A tryptophan on a β-strand, flanked by a leucine and a histidine, marked the site at which a 79-residue minibinder was modelled against the bacterial IS66 Orf2 like protein. All structures and binding effects described here were predicted computationally, and none is an experimental observation.

Target sequence: MLRMPATKVYLAPGVTDMRAGIDRLSMTVQGHLALDPFSGHLFVFCNRKRDALKVLYWDRNGFCLWHKRLEKHRFCWPEHAAEVMNITAQQLGWLLDGLTISPRGAHPNLVYKSLI

Starting binder sequence: MIMEFWKFEDGKVVEREELEIEQEGNRVKLRLRYKGENSELEKTIFDGENYTYEEILELLKENLPDFYERFKRFFDLLQ

Predicted structure:
Amino acid sequence: MLRMPATKVYLAPGVTDMRAGIDRLSMTVQGHLALDPFSGHLFVFCNRKRDALKVLYWDRNGFCLWHKRLEKHRFCWPEHAAEVMNITAQQLGWLLDGLTISPRGAHPNLVYKSLI
Amino acid sequence: MIMEFWKFEDGKVVEREELEIEQEGNRVKLRLRYKGENSELEKTIFDGENYTYEEILELLKENLPDFYERFKRFFDLLQ
Repeated sequence: MLRMPATKVYLAPGVTDMRAGIDRLSMTVQGHLALDPFSGHLFVFCNRKRDALKVLYWDRNGFCLWHKRLEKHRFCWPEHAAEVMNITAQQLGWLLDGLTISPRGAHPNLVYKSLI
Repeated sequence: MIMEFWKFEDGKVVEREELEIEQEGNRVKLRLRYKGENSELEKTIFDGENYTYEEILELLKENLPDFYERFKRFFDLLQ
């Protein structure tokens, strides 16, 4: 099997207002980050408290915006990045604590993702 | 947790979808909001306890196949 093009994950530097929606975030990618919001790559934003995170990406015919908020934990967000930071999809999965819906008795993935 | 999708045709938004996932303890509630050009829908897809991840995915696949494919593609990227 031939190697598929890898989707890249970019962390927007600094703090993002979580009131921003798809239109404002896509403009931020194109303008402030100087990247292509239609590339199919993932663009990640975090608020000042680091308790809310958004992932924006183009998927074939539209934008997806994934929004996660933590009630009692904070995301391990790089606070001192002056530029866009590229991470792997696996690192994004760790940052998001995996998209696990926790059934009764299942233990949460949060404990296993505190690497940074 | 909220996942939104805005479908674009000719540079304009023609559909908006939102899946809201609320989780409290063992209880999960999945609520869909849809707004198209001529229609709107708000529906609770699941509200209950005693579920597995696979059961939730099957509900999404049966009720929201386009959303399920986008959701699955996102998960696959995180592997």

In the starting model, the binder's first strand paired with the target backbone from Asn61 to His67, while its second helix covered a hydrophobic patch that included target Tyr57, Trp66, Leu92 and Leu96. This design was the initial lead, and all mutations were made in the binder.

## Trial 1

Tyr51Gly gave no predicted change in binding. This loop position made no persistent contact with the target as either residue, which probably explained the tolerance. The mutation was not retained.

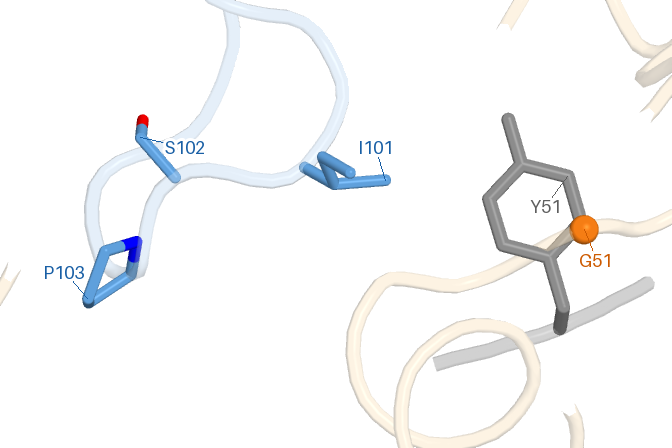
Tyr51Gly with target Ile101, Ser102 and Pro103, showing the old side chain in gray, the new residue in orange and the target in blue. Here and below, any dashes link polar atoms that lie close in one sampled model; the text counts only contacts that most of the models share.

## Trial 2

Computationally, the binder carrying Val28Met+Tyr51Arg bound comparably to the current lead, which was kept. The pose shifted, but neither the third-strand position 28 nor the loop position 51 engaged the target steadily before or after.

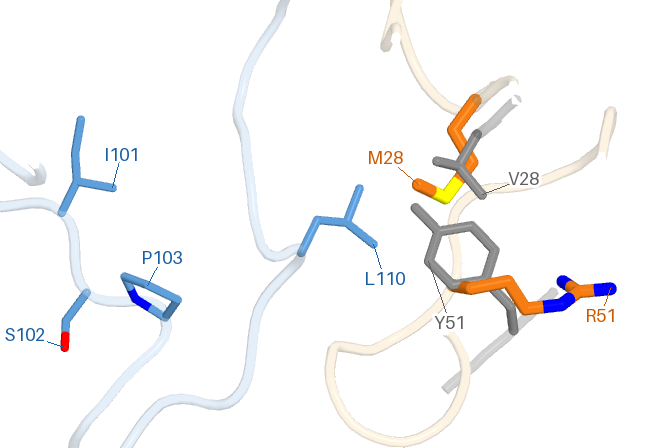
Val28Met+Tyr51Arg with target Ile101, Ser102, Pro103 and Leu110.

## Trial 3

With Met3Val+Trp6Ile, the binder was predicted to hold the target less firmly. Val3 still lay against target Trp66, but the first strand slipped by two residues: Ile6 paired with target Leu65 instead of Phe63, and the tryptophan's contacts with target Ile22 and Asp23 disappeared. The larger original side chains may have helped set the register, although their contributions were not separated.

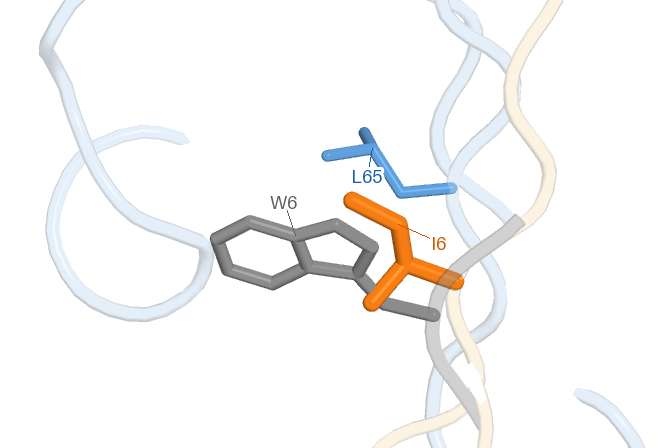
Trp6Ile beside target Leu65, with the old binder superimposed on the new pose.

## Trial 4

Introducing Met3Arg+Ile56Leu decreased the binder's predicted affinity. Arg3 lost the methionine's contact with target Trp66, which Leu56 in the first helix now reached. The binder had repositioned, and its second strand replaced its first in pairing with target His67. A charge may have been unwelcome beside the indole ring, but neither mutation was tested alone.

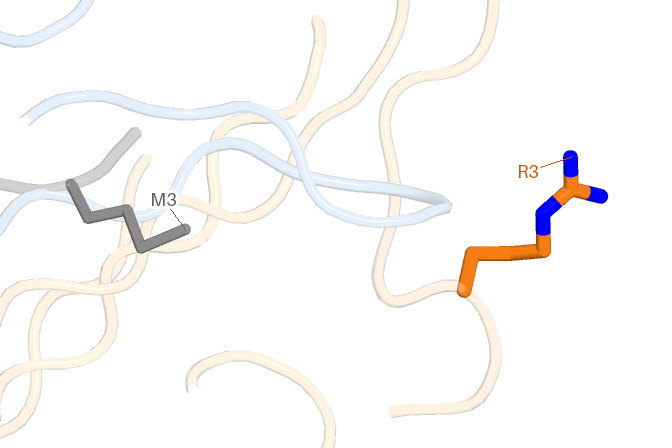
Met3Arg, with the old binder superimposed on the new pose.

## Trial 5

Phe75Met gave a better predicted binder. Phe75, in the second helix, had made no lasting target contact, whereas Met75 rested against target Trp66. The flexible thioether side chain plausibly reached a surface that the rigid ring could not. This variant became the current lead.

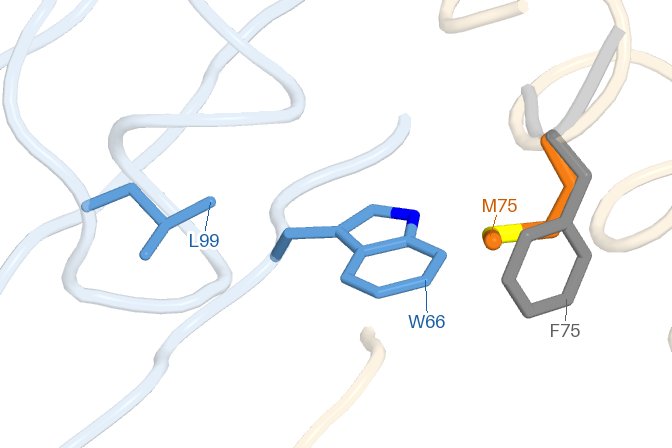
Phe75Met with target Trp66 and Leu99.

## Trial 6

Computationally, the binder carrying Met3Tyr+Arg70Leu bound far less favorably than the current lead. Tyr3 kept the contact with target Trp66 and added Cys64. In the second helix, Leu70 pressed against target Asp59 and Cys64, which the arginine had only grazed. Covering a carboxylate with a nonpolar side chain may have been costly, but this pair could not apportion the loss.

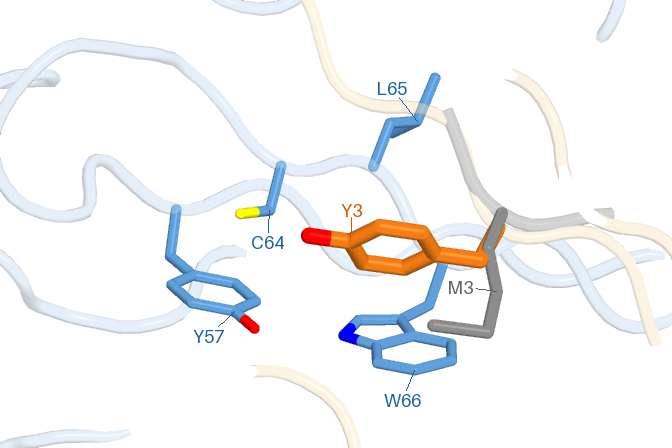
Met3Tyr with target Tyr57, Cys64, Leu65 and Trp66.

## Trial 7

With Met1His, the modelled binder held the target less firmly. The N-terminal residue left target Trp66 for Lys68, suggesting that the more polar imidazole was a poor substitute for methionine against the indole.

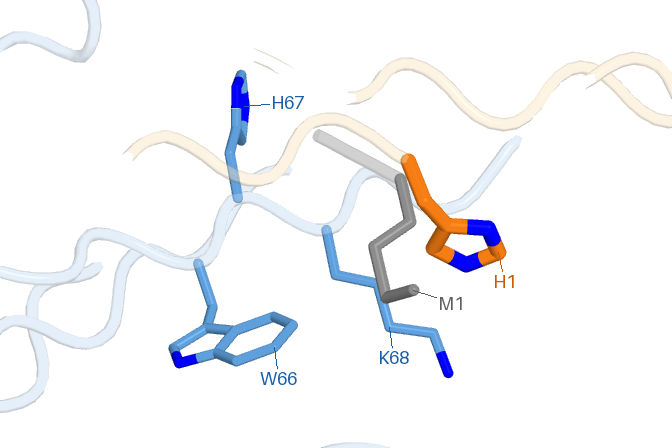
Met1His with target Trp66, His67 and Lys68.

## Trial 8

Introducing Leu78Val left the predicted affinity essentially unchanged, and it was not adopted. Near the end of the second helix, valine preserved the contact with target Leu92 but not that with Gly93. New contacts elsewhere, including binder Ile56 with target Ile101, may have compensated for the shorter side chain.

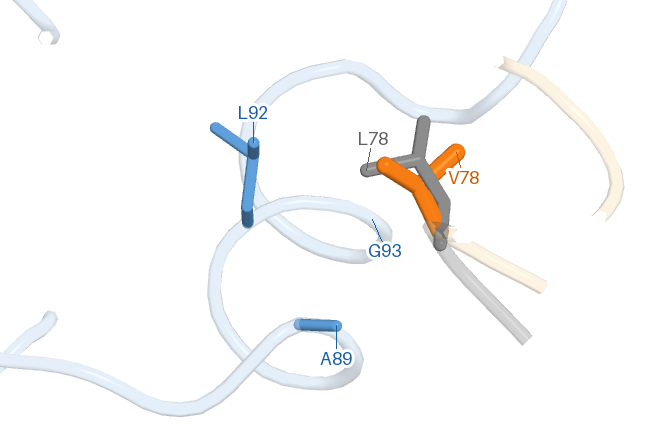
Leu78Val with target Ala89, Leu92 and Gly93, the old binder overlaid on the new pose.

## Trial 9

Glu4Phe produced no appreciable change in computed binding, and the current lead stood. Both residues lay against target Leu65 and formed the same main-chain hydrogen bond with it. Given their very different chemistry, this strand position appeared to act mainly through its backbone.

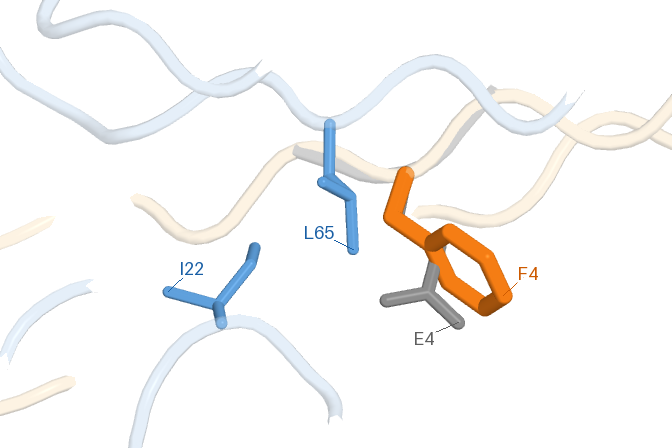
Glu4Phe with target Ile22 and Leu65, the old binder overlaid on the new pose.

## Trial 10

Computationally, the binder carrying Lys7Ser bound less favorably than the current lead. Lys7, in the first strand, had leaned on Asn61 in a target loop, whereas serine only brushed Asn61 and Gly62. The lysine's length probably supplied useful packing.

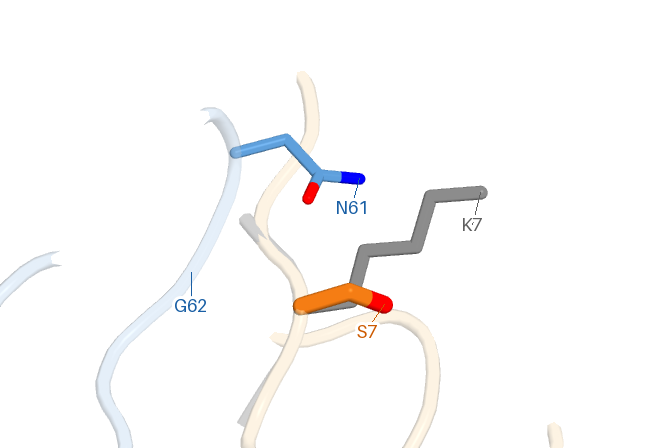
Lys7Ser with target Asn61 and Gly62.

## Trial 11

With Phe5Tyr+Trp6Ser, the binder was expected to hold the target less firmly. Tyr5 hydrogen-bonded to target Asn61 but lost the packing against Phe63. Ser6 kept its backbone pairing and its contact with target Ile22, but no longer reached Asp23, which formed a salt bridge with binder Arg16. The new polar interactions apparently did not repay the lost aromatic packing, although either mutation could have been responsible.

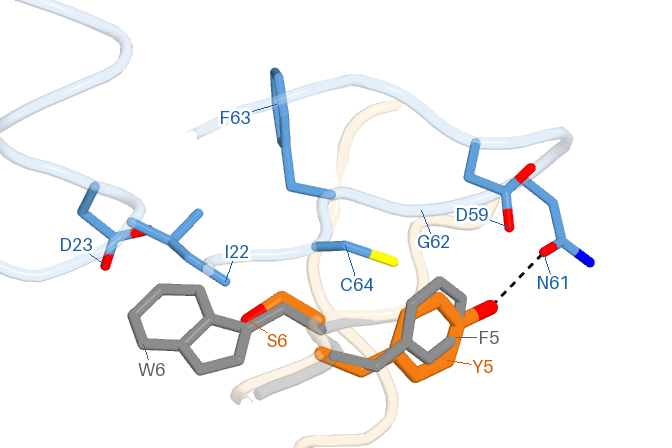
Phe5Tyr+Trp6Ser with target Ile22, Asp23, Asn61, Phe63 and Cys64.

## Trial 12

Introducing Phe5Val left the computed affinity about the same, and it was not carried forward. Phenylalanine had spanned target Asn61 through Cys64, whereas valine touched only Cys64. That loss may have been offset by a new salt bridge from binder Asp66 to target Arg60 and a hydrogen bond from binder Arg70 to the backbone of target Asp59.

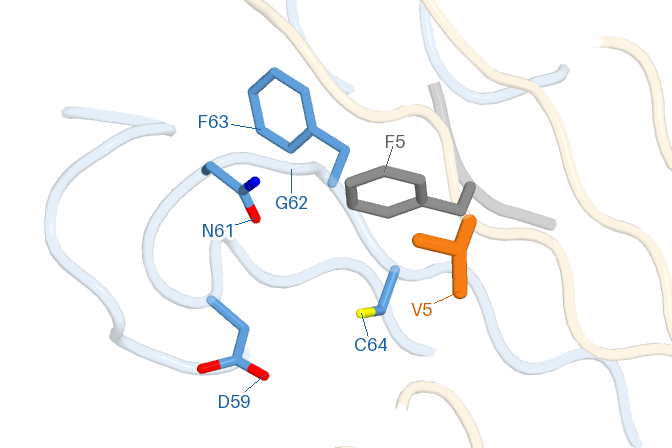
Phe5Val with target Asp59, Asn61, Gly62, Phe63 and Cys64.

## Trial 13

Leu78Gly gave a worse predicted binder. Glycine lost target Leu92 and scarcely met Gly93, and the pose shifted, with binder Arg70 gaining a salt bridge to target Asp59. Because valine had been tolerated, the position seemed to need some nonpolar bulk. Glycine may also have loosened the helix end.

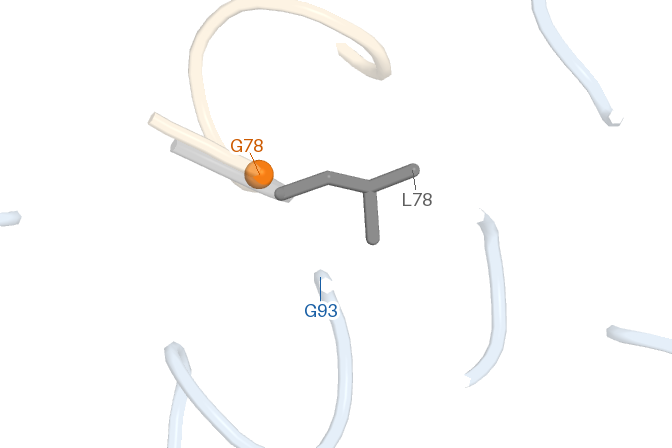
Leu78Gly beside target Gly93, with the old binder superimposed on the new pose.

## Trial 14

Computationally, the binder carrying Gln23Glu+Phe71Tyr bound more favorably than the current lead and replaced it. Position 23, in the second strand, had no stable target contact in either form, and position 71, in the second helix, met target Trp66 with either ring. The contacts therefore did not explain the gain, and both mutations went forward without individual credit.

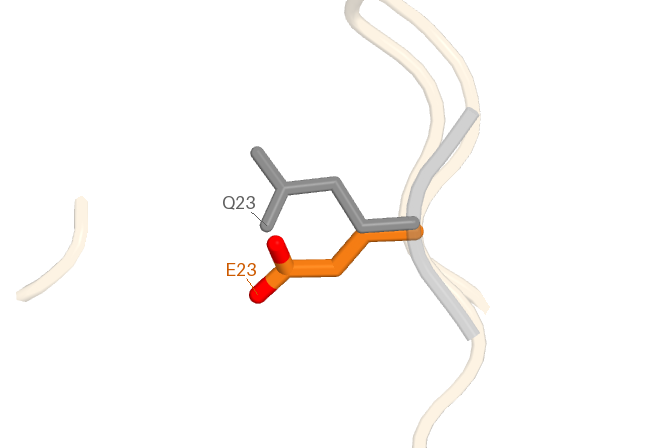
The Gln23Glu mutation in close-up.

## Trial 15

With Arg70Leu, the binder was predicted to hold the target far less firmly. Arg70 had contacted target Cys64, and leucine additionally engaged Tyr57 and Asp59. The first strand also changed register, with binder Ile2 pairing with target Leu65 instead of His67. This mutation was thus sufficient alone for a large predicted loss, perhaps because leucine suited the surroundings of target Asp59 poorly and favored a displaced pose.

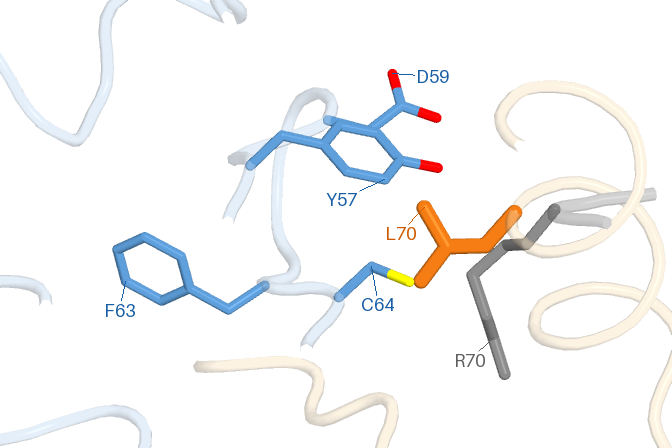
Arg70Leu with target Tyr57, Asp59, Phe63 and Cys64.

## Trial 16

Introducing Trp6Phe increased the predicted affinity, and this variant became the current lead. Phe6 retained the backbone bond to target Phe63 and the contact with Ile22, while exchanging Asp23 for Leu65. Binder Phe8 also reached target Ile22, and binder Ile21 and Tyr53 met target Leu115. The smaller, wholly nonpolar ring probably fitted better between the two aliphatic residues it touched.

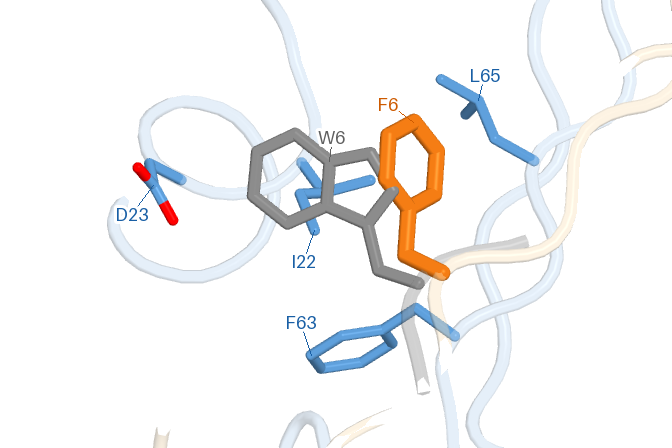
Trp6Phe with target Ile22, Asp23, Phe63 and Leu65.

## Trial 17

Phe6Lys yielded a worse binder in the model. Lysine formed a salt bridge with target Asp23 but gave up Leu65, and binder Phe8 withdrew from target Ile22. Hydrophobic packing here appeared to be worth more than the added charge pair.

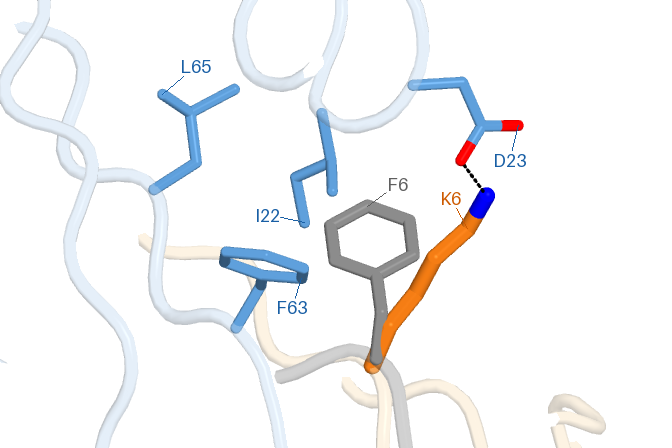
Phe6Lys with target Ile22, Asp23, Phe63 and Leu65.

## Trial 18

Computationally, the binder carrying Arg70Lys bound less favorably than the current lead. Arginine had only skimmed target Tyr57, Asp59 and Cys64, whereas lysine settled against Cys64. These contacts did not account for the loss, but positive charge alone seemed insufficient to replace arginine.

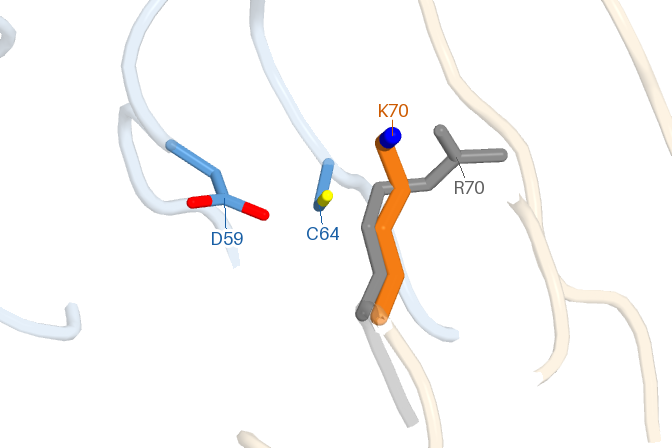
Arg70Lys with target Asp59 and Cys64.

## Trial 19

With Phe6Trp+Leu64Ala, the modelled binder held the target less firmly. The restored tryptophan returned from target Leu65 to Asp23, and binder Phe8 again lost target Ile22. This agreed with the earlier preference for phenylalanine, although an indirect effect of binder Ala64, in a loop without steady target contact, could not be excluded.

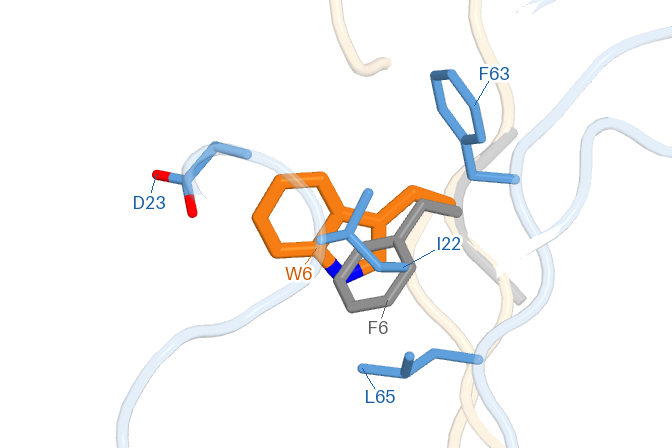
Phe6Trp with target Ile22, Asp23, Phe63 and Leu65.

## Final design and interface preferences

The best design was the lead from trial 16, carrying Trp6Phe+Gln23Glu+Phe71Tyr+Phe75Met. It was predicted to bind far better than the starting binder, and its interface was modelled with confidence.

Final binder sequence: MIMEFFKFEDGKVVEREELEIEEEGNRVKLRLRYKGENSELEKTIFDGENYTYEEILELLKENLPDFYERYKRFMDLLQ

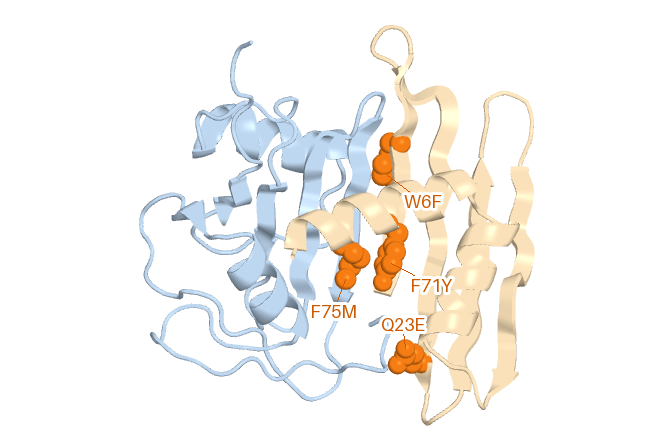
The final complex, with the target in pale blue, the binder in pale orange and the side chains that differ from the start as orange spheres.

The predictions favored a binder strand held in register, with positions 2, 4, 6 and 8 pairing with the backbone of target His67, Leu65, Phe63 and Asn61, respectively. Position 6 did best as phenylalanine, sharing target Ile22 with binder Phe8. Position 7 preferred lysine to serine, whereas positions 4 and 5 tolerated phenylalanine and valine, respectively.

They also favored surrounding target Trp66 with methionines and aromatic rings, supplied by binder Met1, Met3, Tyr71 and Phe74. Met75 was beneficial too, although its contact was not evident in the final model. Along the second helix, the preferred design kept arginine at position 70, a salt bridge from Arg73 to target Asp59, and an aliphatic residue at position 78 against target Leu92. The models disfavored histidine at binder position 1, lysine at 6, glycine at 78, changes accompanied by a slipped strand and, most strongly, leucine in place of Arg70.